A binder for this site on the DUF7768 domain-containing protein from Campylobacter has to cover a chemically mixed surface. Helices present aromatic and aliphatic side chains right beside polar and acidic ones, and the surrounding loops add further charges. The problem is to bury the greasy parts without leaving the polar groups short of partners.

Target sequence: MAKLVFVSTPYASIKCKDRDKNYIAKNIALEACHQVRLNGYEPISPVLAWMDVYSELEREKVMKNCEELMRACRYYYFYPCEFSQNSKGMAYERKIARELGVTELKFSIFD

Starting nanobody (VHH): QVQLQESGGGLVQPGGSLRLSCAASGTTFRMRFTGWYRQAPGKERELVASINLLDALYYAESVEGRFTISRDNVKNTLYLQMNSLKPEDTAMYYCRDFIRGSWGQGTQVTVSS

Modelled complex:
């Protein structure tokens, strides 16, 4: 059974200098993907896939890509970190997942 | 609630060494994406070194080759070994957990002749 999981992590809501933002965003995405793997699922992260591929001016293309990716995933994972609460991108991804009937996975990140 | 506590700062002569520690308390968690920042008087905090969940290391150019970050997962403690210290390394040093956004209170490092 395919266990592909859309891994939703923050990017724009990370409050810091631009150089550190990309570095922090990538490593949060890596951590979230690690949690998905530890729980027996297969992660796919839009941040890791497209952050260095598309510019800010190509935001609509990335949003379309995220919707297409969500259609291909059985699950999605909203990663609960400091920056997630105010992330407009993560909120949009959750909305798309609900519209498409994609199941949200929740893991404890304590331990 | 997670609390981070730095220690190991002090006054040292140029060329000297110090080892900083950052211990986590309050609840059990692993430091998977963590690092050290520093803030000199009148300057913004800057990232000095970090280590991610896969033990990949990052160093600021100004400290590479002189500082070594490491992690002891058994003690849940982050370290920064600082060698060949220079006056420009004088700053308050802070430990950070990037996942929860937690900061320690800081430990002062002063390098003066």
């Amino acid at each position: 059974m395919a266990k592909l999981v859309f891994v939703s992590t923050p990017y724009a809501s990370i409050k810091c200098k631009d150089r550190d933002k990309n570095y922090i965003a990538k490593n949060i995405a890596l951590e979230a993907c690690h949690q998905v793997r530890l729980n027996g699922y297969e992660p796919i992260s839009p941040v890791l896939a497209w952050m260095d591929v598309y510019s800010e001016l190509e935001r609509e293309k990335v949003m379309k890509n995220c919707e297409e990716l969500m259609r291909a995933c059985r699950y999605y994972y909203f990663y609960p970190c400091e920056f997630s609460q105010n992330s407009k991108g993560m909120a949009y991804e959750r909305k798309i997942a609900r519209e498409l009937g994609v199941t949200e996975l929740k893991f404890s990140i304590f331990d | 609630q997670v609390q981070l506590q730095e220690s190991g700062g002090g006054l040292v002569q140029p060329g000297g060494s110090l080892r900083l520690s950052c211990a986590a308390s309050g609840t059990t968690f692993r430091m998977r994406f963590t690092g050290w920042y520093r803030q000199a008087p009148g300057k913004e905090r800057e990232l000095v070194a970090s280590i991610n969940l896969l033990d990949a290391l990052y160093y600021a150019e100004s400290v590479e080759g002189r500082f070594t970050i490491s992690r002891d997962n058994v003690k849940n403690t982050l370290y920064l070994q600082m060698n060949s210290l220079k006056p420009e390394d004088t700053a308050m040093y802070y430990c950070r957990d990037f996942i929860r956004g937690s900061w320690g209170q800081g430990t002062q490092v002063t390098v003066s002749s």

All structures here are models, and every verdict on binding is a prediction from the modeled interface, not a measurement. Numbering runs sequentially along each chain, with no antibody scheme, and every change is made in the binder.

## Design 1: N52H, L53D and I99L

In CDR2, Asn52 hydrogen-bonds to target Asn27, and Leu53 rests on target Leu30, Glu31 and His34. In CDR3, Ile99 contacts target Ile28, Glu31 and Tyr79 and pairs backbones with Glu82. Together these changes probably impair binding severely relative to the start. The model finds no reliable pose. Putting an aspartate beside target Glu31 may be repulsive, though any of the changes could contribute.

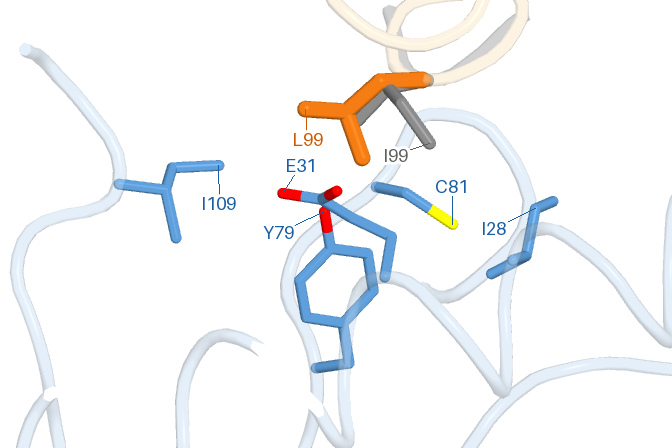
I99L laid onto the earlier pose near target Ile28, Glu31 and Tyr79, with the old side chain gray, the new one orange and target residues blue. The close-ups each come from a single predicted structure, whose polar contacts are dashed; the discussion ignores those that don't recur across predictions.

## Design 2: F98A

Phe98 in CDR3 lies against target Ile24. The affinity forecast for F98A is a decline from the starting design, and the binder's placement becomes uncertain. Alanine's methyl group presumably cannot replace the ring's hydrophobic cover on Ile24.

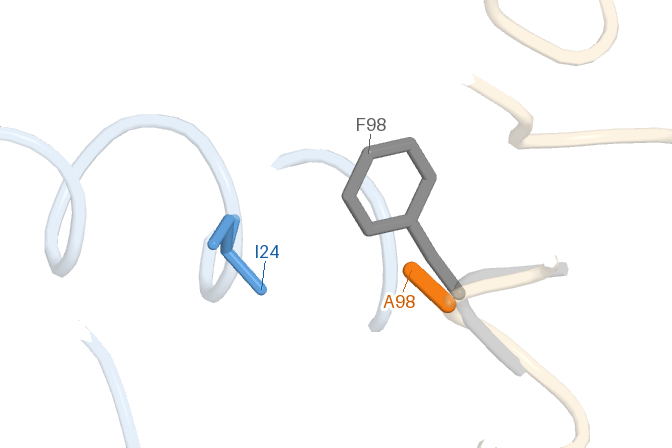
F98A beside target Ile24.

## Design 3: L53V

Leu53, which spans target Leu30, Glu31 and His34, becomes one carbon smaller. The L53V variant shows better predicted binding and becomes the best design so far. Val53 keeps Glu31 and His34 but lets go of Leu30. A lost contact hardly explains a gain, but the compact, less flexible valine may fit the helix surface more easily. Later designs build on L53V.

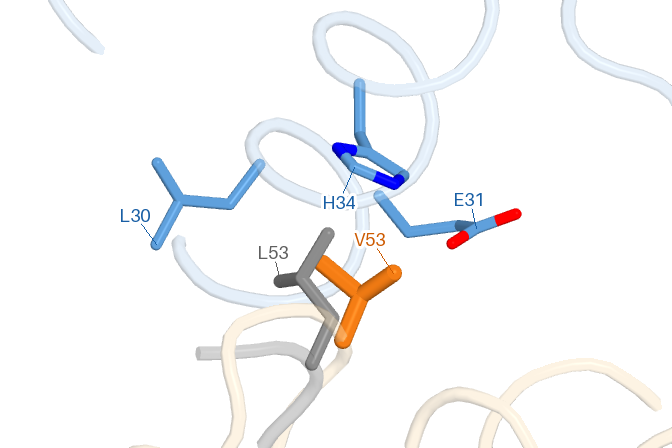
L53V with target Leu30, Glu31 and His34.

## Design 4: F33W, S50P and L54E

Phe33 in CDR1 now nestles among target Tyr23, Ile24, Asn27 and Ile28. In CDR2, Ser50 hydrogen-bonds to target Tyr23 and Leu54 grazes His34. Modeling places this combination far below the best design so far, with no dependable pose. Tryptophan may crowd the helix, proline removes a hydroxyl and may distort its strand, and glutamate adds charge near an acidic surface.

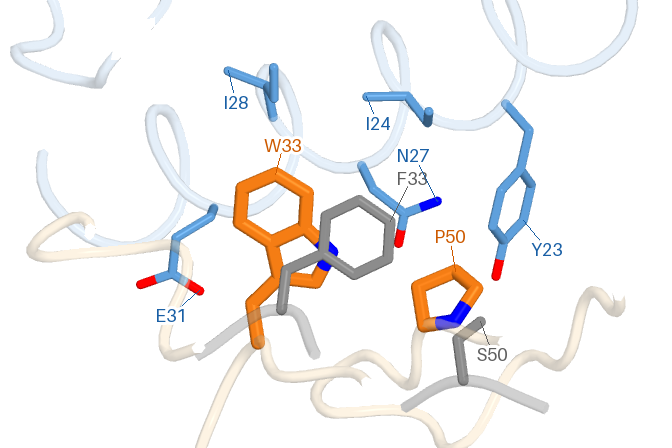
F33W and S50P with target Tyr23, Ile24, Asn27 and Ile28.

## Design 5: N52F

This change replaces the amide that hydrogen-bonds to target Asn27. Should the binder carry N52F, its affinity is expected to fall. Phe52 packs against target Ile24 and Asn27, and the pose shifts. Binder Leu54, Leu57 and Tyr58 gain contacts, but Arg32 loses its salt bridge to target Glu31 and Phe33 leaves Tyr23. The ring seems to win room at the expense of more valuable interactions.

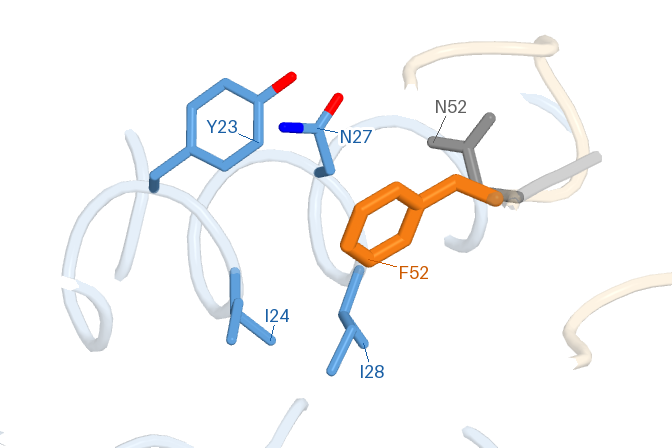
N52F, with the old binder laid onto the new pose, near target Ile24 and Asn27.

## Design 6: F33I, Y58D and S102R

Phe33 sits on the target's Tyr23 to Ile28 patch, Tyr58 in CDR2 leans on Tyr23, and Ser102 in CDR3 brushes target Glu82. This set probably weakens binding greatly, and no convincing complex emerges. Stripping both aromatic rings from around target Tyr23 is a plausible cause.

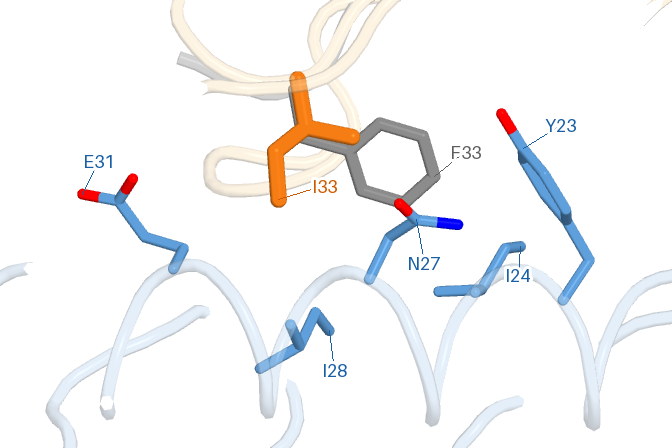
F33I among target Tyr23, Ile24, Asn27 and Ile28.

## Design 7: T27D, S50Y and G101H

Thr27 in CDR1 has no lasting target contact, Ser50 hydrogen-bonds to target Tyr23, and the backbone of Gly101 in CDR3 bonds to target Glu82. The predicted affinity drops far below that of the best design so far. With no trustworthy pose to inspect, one guess is that rings replacing serine and glycine need more room than the interface offers.

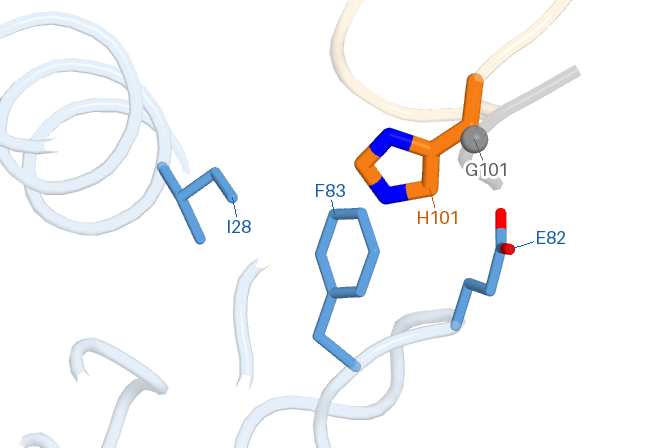
G101H near target Ile28, Glu82 and Phe83.

## Design 8: V53H

Val53 touches target Glu31 and His34. The V53H variant shows poorer computed binding. His53 regains target Leu30 and adds a hydrogen bond to Glu31, while binder Leu47 picks up target Asp20. However, framework Glu44 loses its salt bridge to target Lys17, and Ile99 loses target Cys81. As with leucine, a larger side chain here may disturb the overall fit despite touching more.

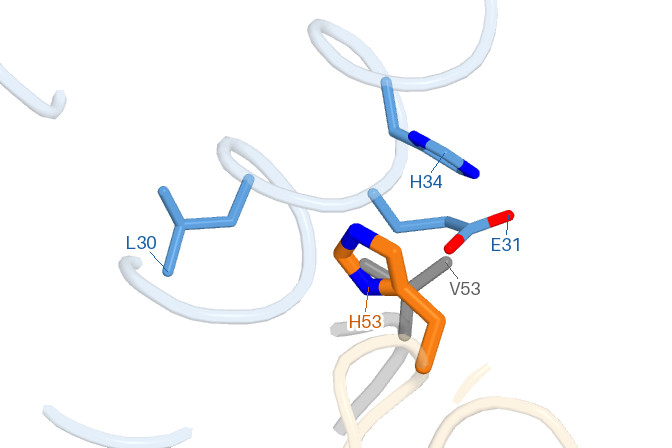
V53H with target Leu30, Glu31 and His34.

## Design 9: T28S, R32F and G101Y

In CDR1, Thr28 skims target Asp111, while Arg32 forms a salt bridge with target Glu31, packs against Ile109 and hydrogen-bonds to its backbone. Gly101 bonds to target Glu82. The prediction puts this design below the best so far. Ser28 changes little, and Tyr101 keeps the backbone bond while adding packing on Glu82. Phe32 still touches Glu31 but loses the salt bridge and Ile109, which is the likeliest cost.

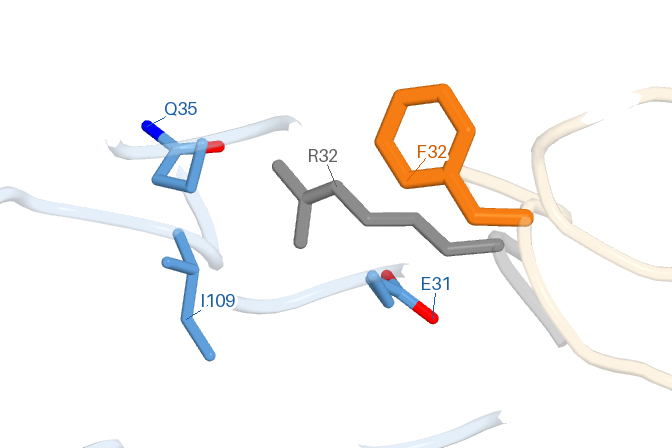
R32F near target Glu31, Gln35 and Ile109.

## Design 10: F29I and F33R

Phe29 in CDR1 contacts target Phe110, and Phe33 covers Tyr23, Ile24, Asn27 and Ile28. With both changes, affinity is expected to fall steeply, and the model cannot settle on a pose. Burying arginine's charge against isoleucines is probably costly, and the aromatic pairing with Phe110 is forfeited too.

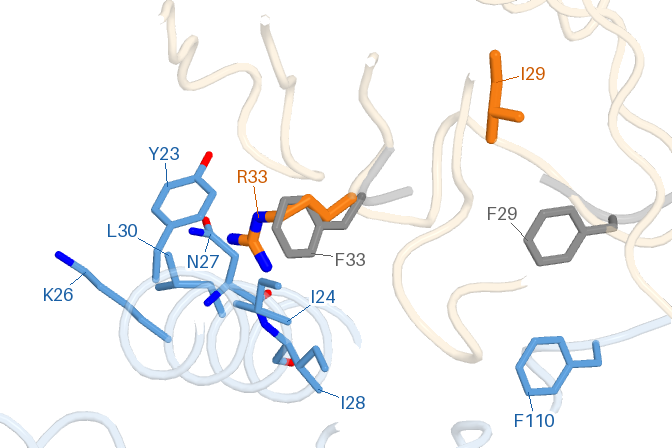
F33R and F29I laid onto the earlier pose near target Tyr23, Ile24, Ile28 and Phe110.

## Design 11: T28D, F33L and I99L

Thr28 lightly touches target Asp111, and Phe33 occupies its helical patch. Ile99 now contacts target Glu31, Tyr79 and Cys81 and pairs backbones with Glu82. These changes probably hurt binding badly. Asp28 has no stable contact, perhaps repelled by Asp111, while Leu99 keeps everything except Glu31. Leu33 holds Asn27 and gains a backbone bond to Glu31, but abandons Tyr23, Ile24 and Ile28. That lost cover seems to outweigh new contacts from binder Met31 to target His34 and Leu38.

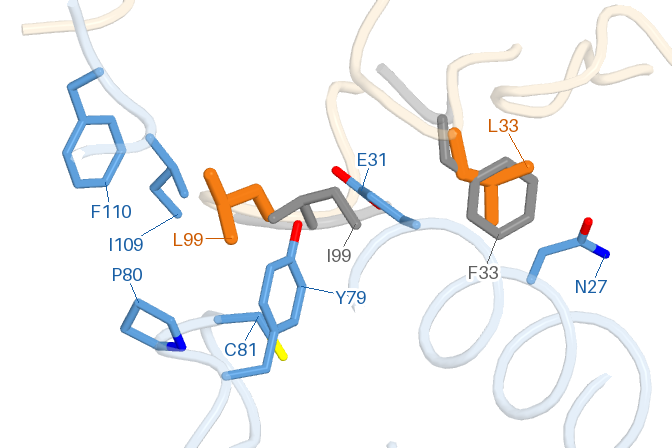
I99L and F33L with target Asn27, Glu31, Tyr79 and Cys81.

## Design 12: R32N and V53T

Arg32 links target Glu31 and Ile109, and Val53 rests on Glu31 and His34. The affinity forecast is a decline from the best design so far. Both new side chains hydrogen-bond to Glu31, but the salt bridge and Ile109 contacts vanish, and binder Ile99 trades target Cys81 for Ile28. Neutral hydrogen bonds appear to be a poor substitute for arginine's charge and reach.

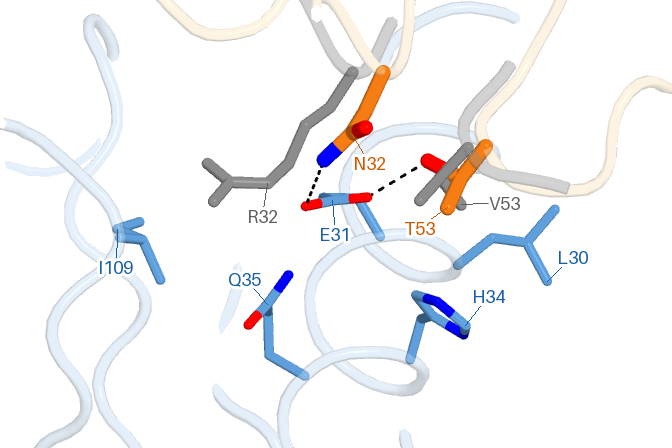
R32N and V53T with target Glu31, His34 and Ile109.

## Design 13: R96E and I99M

Arg96 in CDR3 has glancing contact with target Lys15, Ile24 and Phe83, while Ile99 engages Glu31, Tyr79, Cys81 and the Glu82 backbone. This variant shows much poorer predicted binding. Glu96 finds no consistent partner, and Met99 reaches Ile28 but loses Cys81 and the backbone pairing. Binder Glu44, Val53 and Arg100 also shed contacts, suggesting that unseating CDR3 loosens the wider interface.

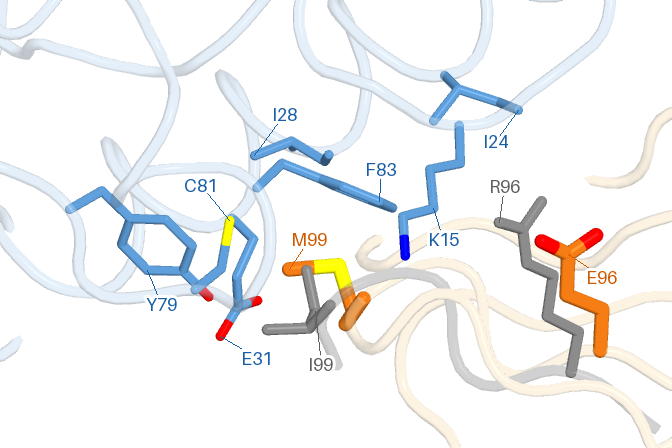
I99M and R96E near target Lys15, Ile28, Glu31, Tyr79 and Cys81.

## Design 14: R32K and F33Y

Arg32 holds target Glu31 and Ile109, and Phe33 covers the Tyr23 to Ile28 patch. The changes preserve charge and aromaticity, respectively. Modeling ranks the pair far below the best design so far and yields no credible pose. Lysine may fail to bridge both partners as a guanidinium group does, or tyrosine's hydroxyl may have nowhere to go.

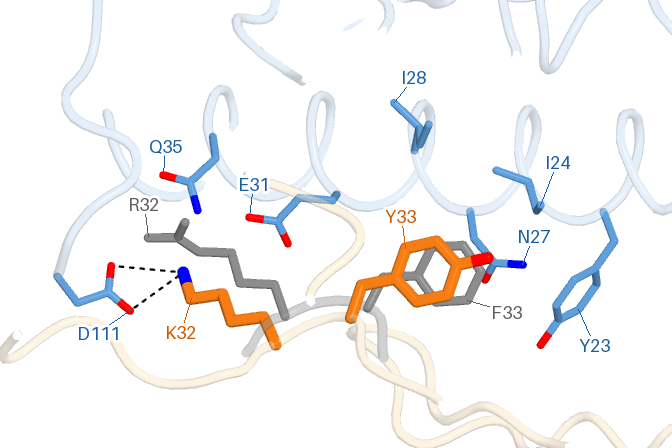
F33Y and R32K near target Tyr23, Ile24, Asn27, Ile28 and Glu31.

## Design 15: F33E, R100T and S102T

Phe33 lies on the target helix, while in CDR3 Arg100 packs against target Phe110 and Ser102 grazes Glu82. Should the binder carry these changes, its predicted affinity falls sharply. The binding mode is unresolved, but a carboxylate on a largely hydrophobic patch near target Glu31 is the obvious suspect.

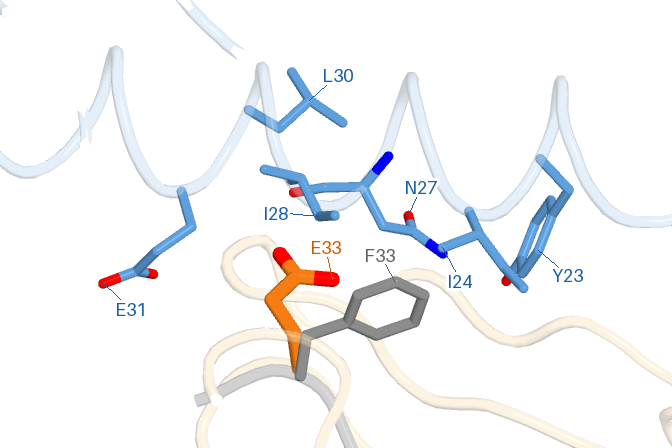
F33E among target Tyr23, Ile24, Asn27, Ile28 and Glu31.

## Design 16: F33E and Y58R

Phe33 and Tyr58 both contact target Tyr23, with Phe33 also covering Ile24, Asn27 and Ile28. This pair probably impairs binding severely, again without a reliable pose. Charged groups would have to shed water to sit where the rings did, likely with little in return.

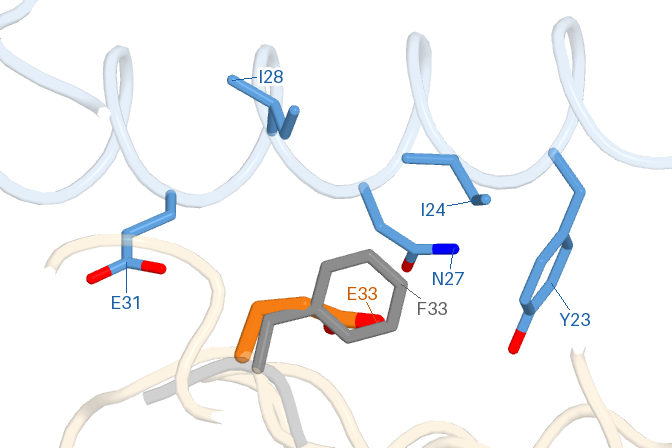
F33E near target Tyr23, Ile24, Asn27 and Ile28.

## Design 17: T28G and R100S

Thr28 makes only faint contact with target Asp111, and Arg100 lies against target Phe110. The affinity forecast is an improvement over the best design so far, so both changes join L53V. Gly28 forms a backbone-to-backbone hydrogen bond with Asp111, perhaps because glycine lets the loop approach more closely. Ser100 gives up Phe110 and just brushes Glu82, and binder Gly101 loses its bond to Glu82. The new backbone bond may explain the gain, but neither change is tested alone.

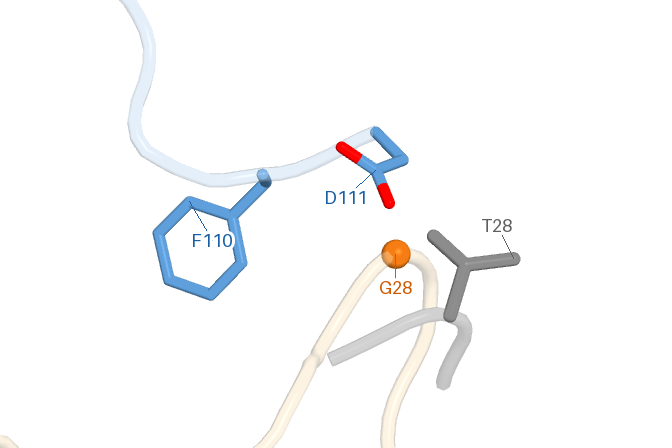
T28G beside target Phe110 and Asp111.

## Design 18: S50T, L54F and Y58F

Ser50 hydrogen-bonds to target Tyr23, Tyr58 packs against that same residue, and Leu54 scarcely reaches target His34. This variant shows better predicted binding, and all three changes carry forward. Thr50 keeps the hydrogen bond and adds packing on Tyr23, Phe58 maintains the ring contact, and Phe54 covers target Leu30 and His34. Binder Leu47 moves from Tyr23 to Asp20. Extra nonpolar cover with the hydrogen bond intact is the likely shared benefit.

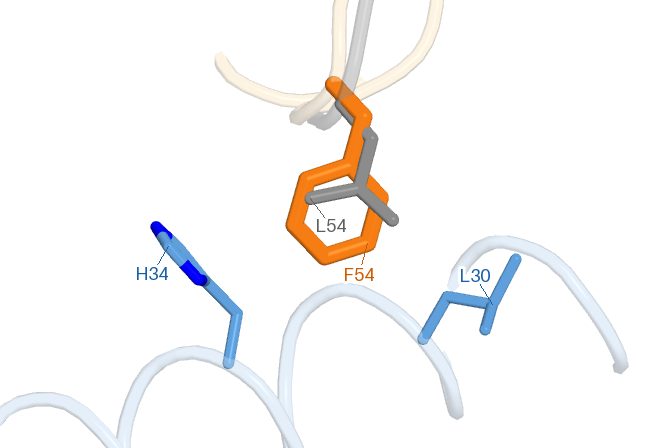
L54F with target Leu30 and His34.

## Design 19: T27I, R32N and F33S

Thr27 now brushes target Phe110, Arg32 bridges Glu31 and Ile109, and Phe33 covers its usual patch. The prediction places this design far below the best so far, with no well-defined pose. Removing the salt bridge and the central ring together probably leaves CDR1 little to hold.

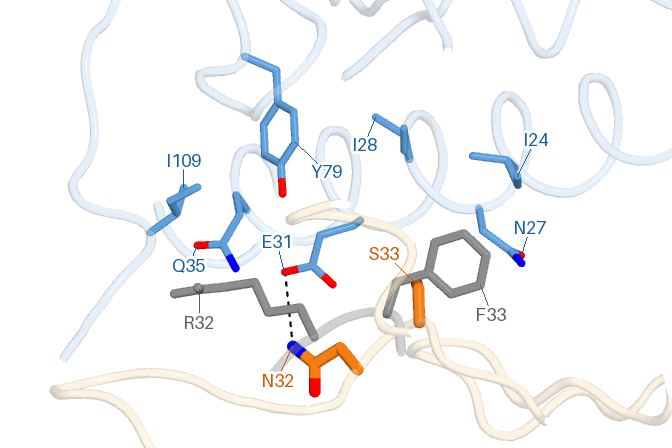
R32N and F33S near target Ile24, Asn27, Ile28, Glu31 and Ile109.

## What the target wants

The best overall is design 18, which carries T28G, S50T, L53V, L54F, Y58F and R100S. It is predicted to bind far better than the start, and its modeled interface is confident.

Final sequence: QVQLQESGGGLVQPGGSLRLSCAASGTGFRMRFTGWYRQAPGKERELVATINVFDALFYAESVEGRFTISRDNVKNTLYLQMNSLKPEDTAMYYCRDFISGSWGQGTQVTVSS

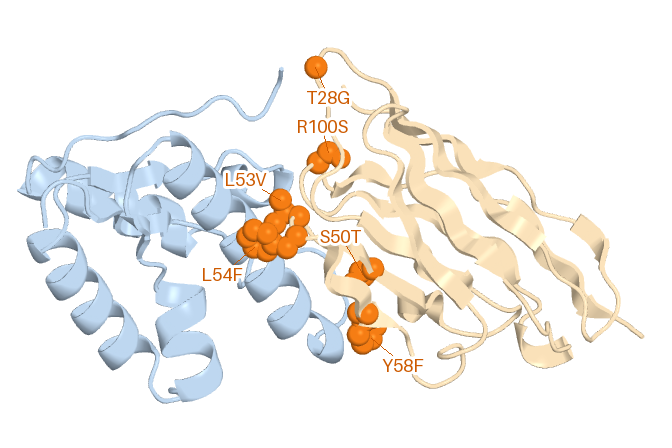
The final complex, with the target pale blue, the binder pale orange and side chains that differ from the start as orange spheres.

The predictions favor a nonpolar core on the target helix: binder Phe33 over Tyr23, Ile24, Asn27 and Ile28, Phe98 on Ile24, and Thr50 and Phe58 against Tyr23. Further along, they favor compact Val53 at Glu31 and His34, with Phe54 covering Leu30 and His34. Every design replacing Phe33 fares far worse, though each carries other changes too.

Around that core, the models favor well-matched polar partners. Binder Arg32 bridges target Glu31 and the Ile109 backbone, and Asn52 bonds to Asn27. In the final complex, Glu44 forms a salt bridge with target Lys17, and Arg30 with target Asp111. Binder Gly28 and Ile99 pair backbones with Asp111 and Glu82, with Ile99 also packing on Tyr79 and Cys81.

The predictions argue against shrinking Phe98, adding bulk at binder positions 52 and 53, giving up Arg32, or placing charge on the hydrophobic patch. They favor added contacts that leave the existing anchors in place.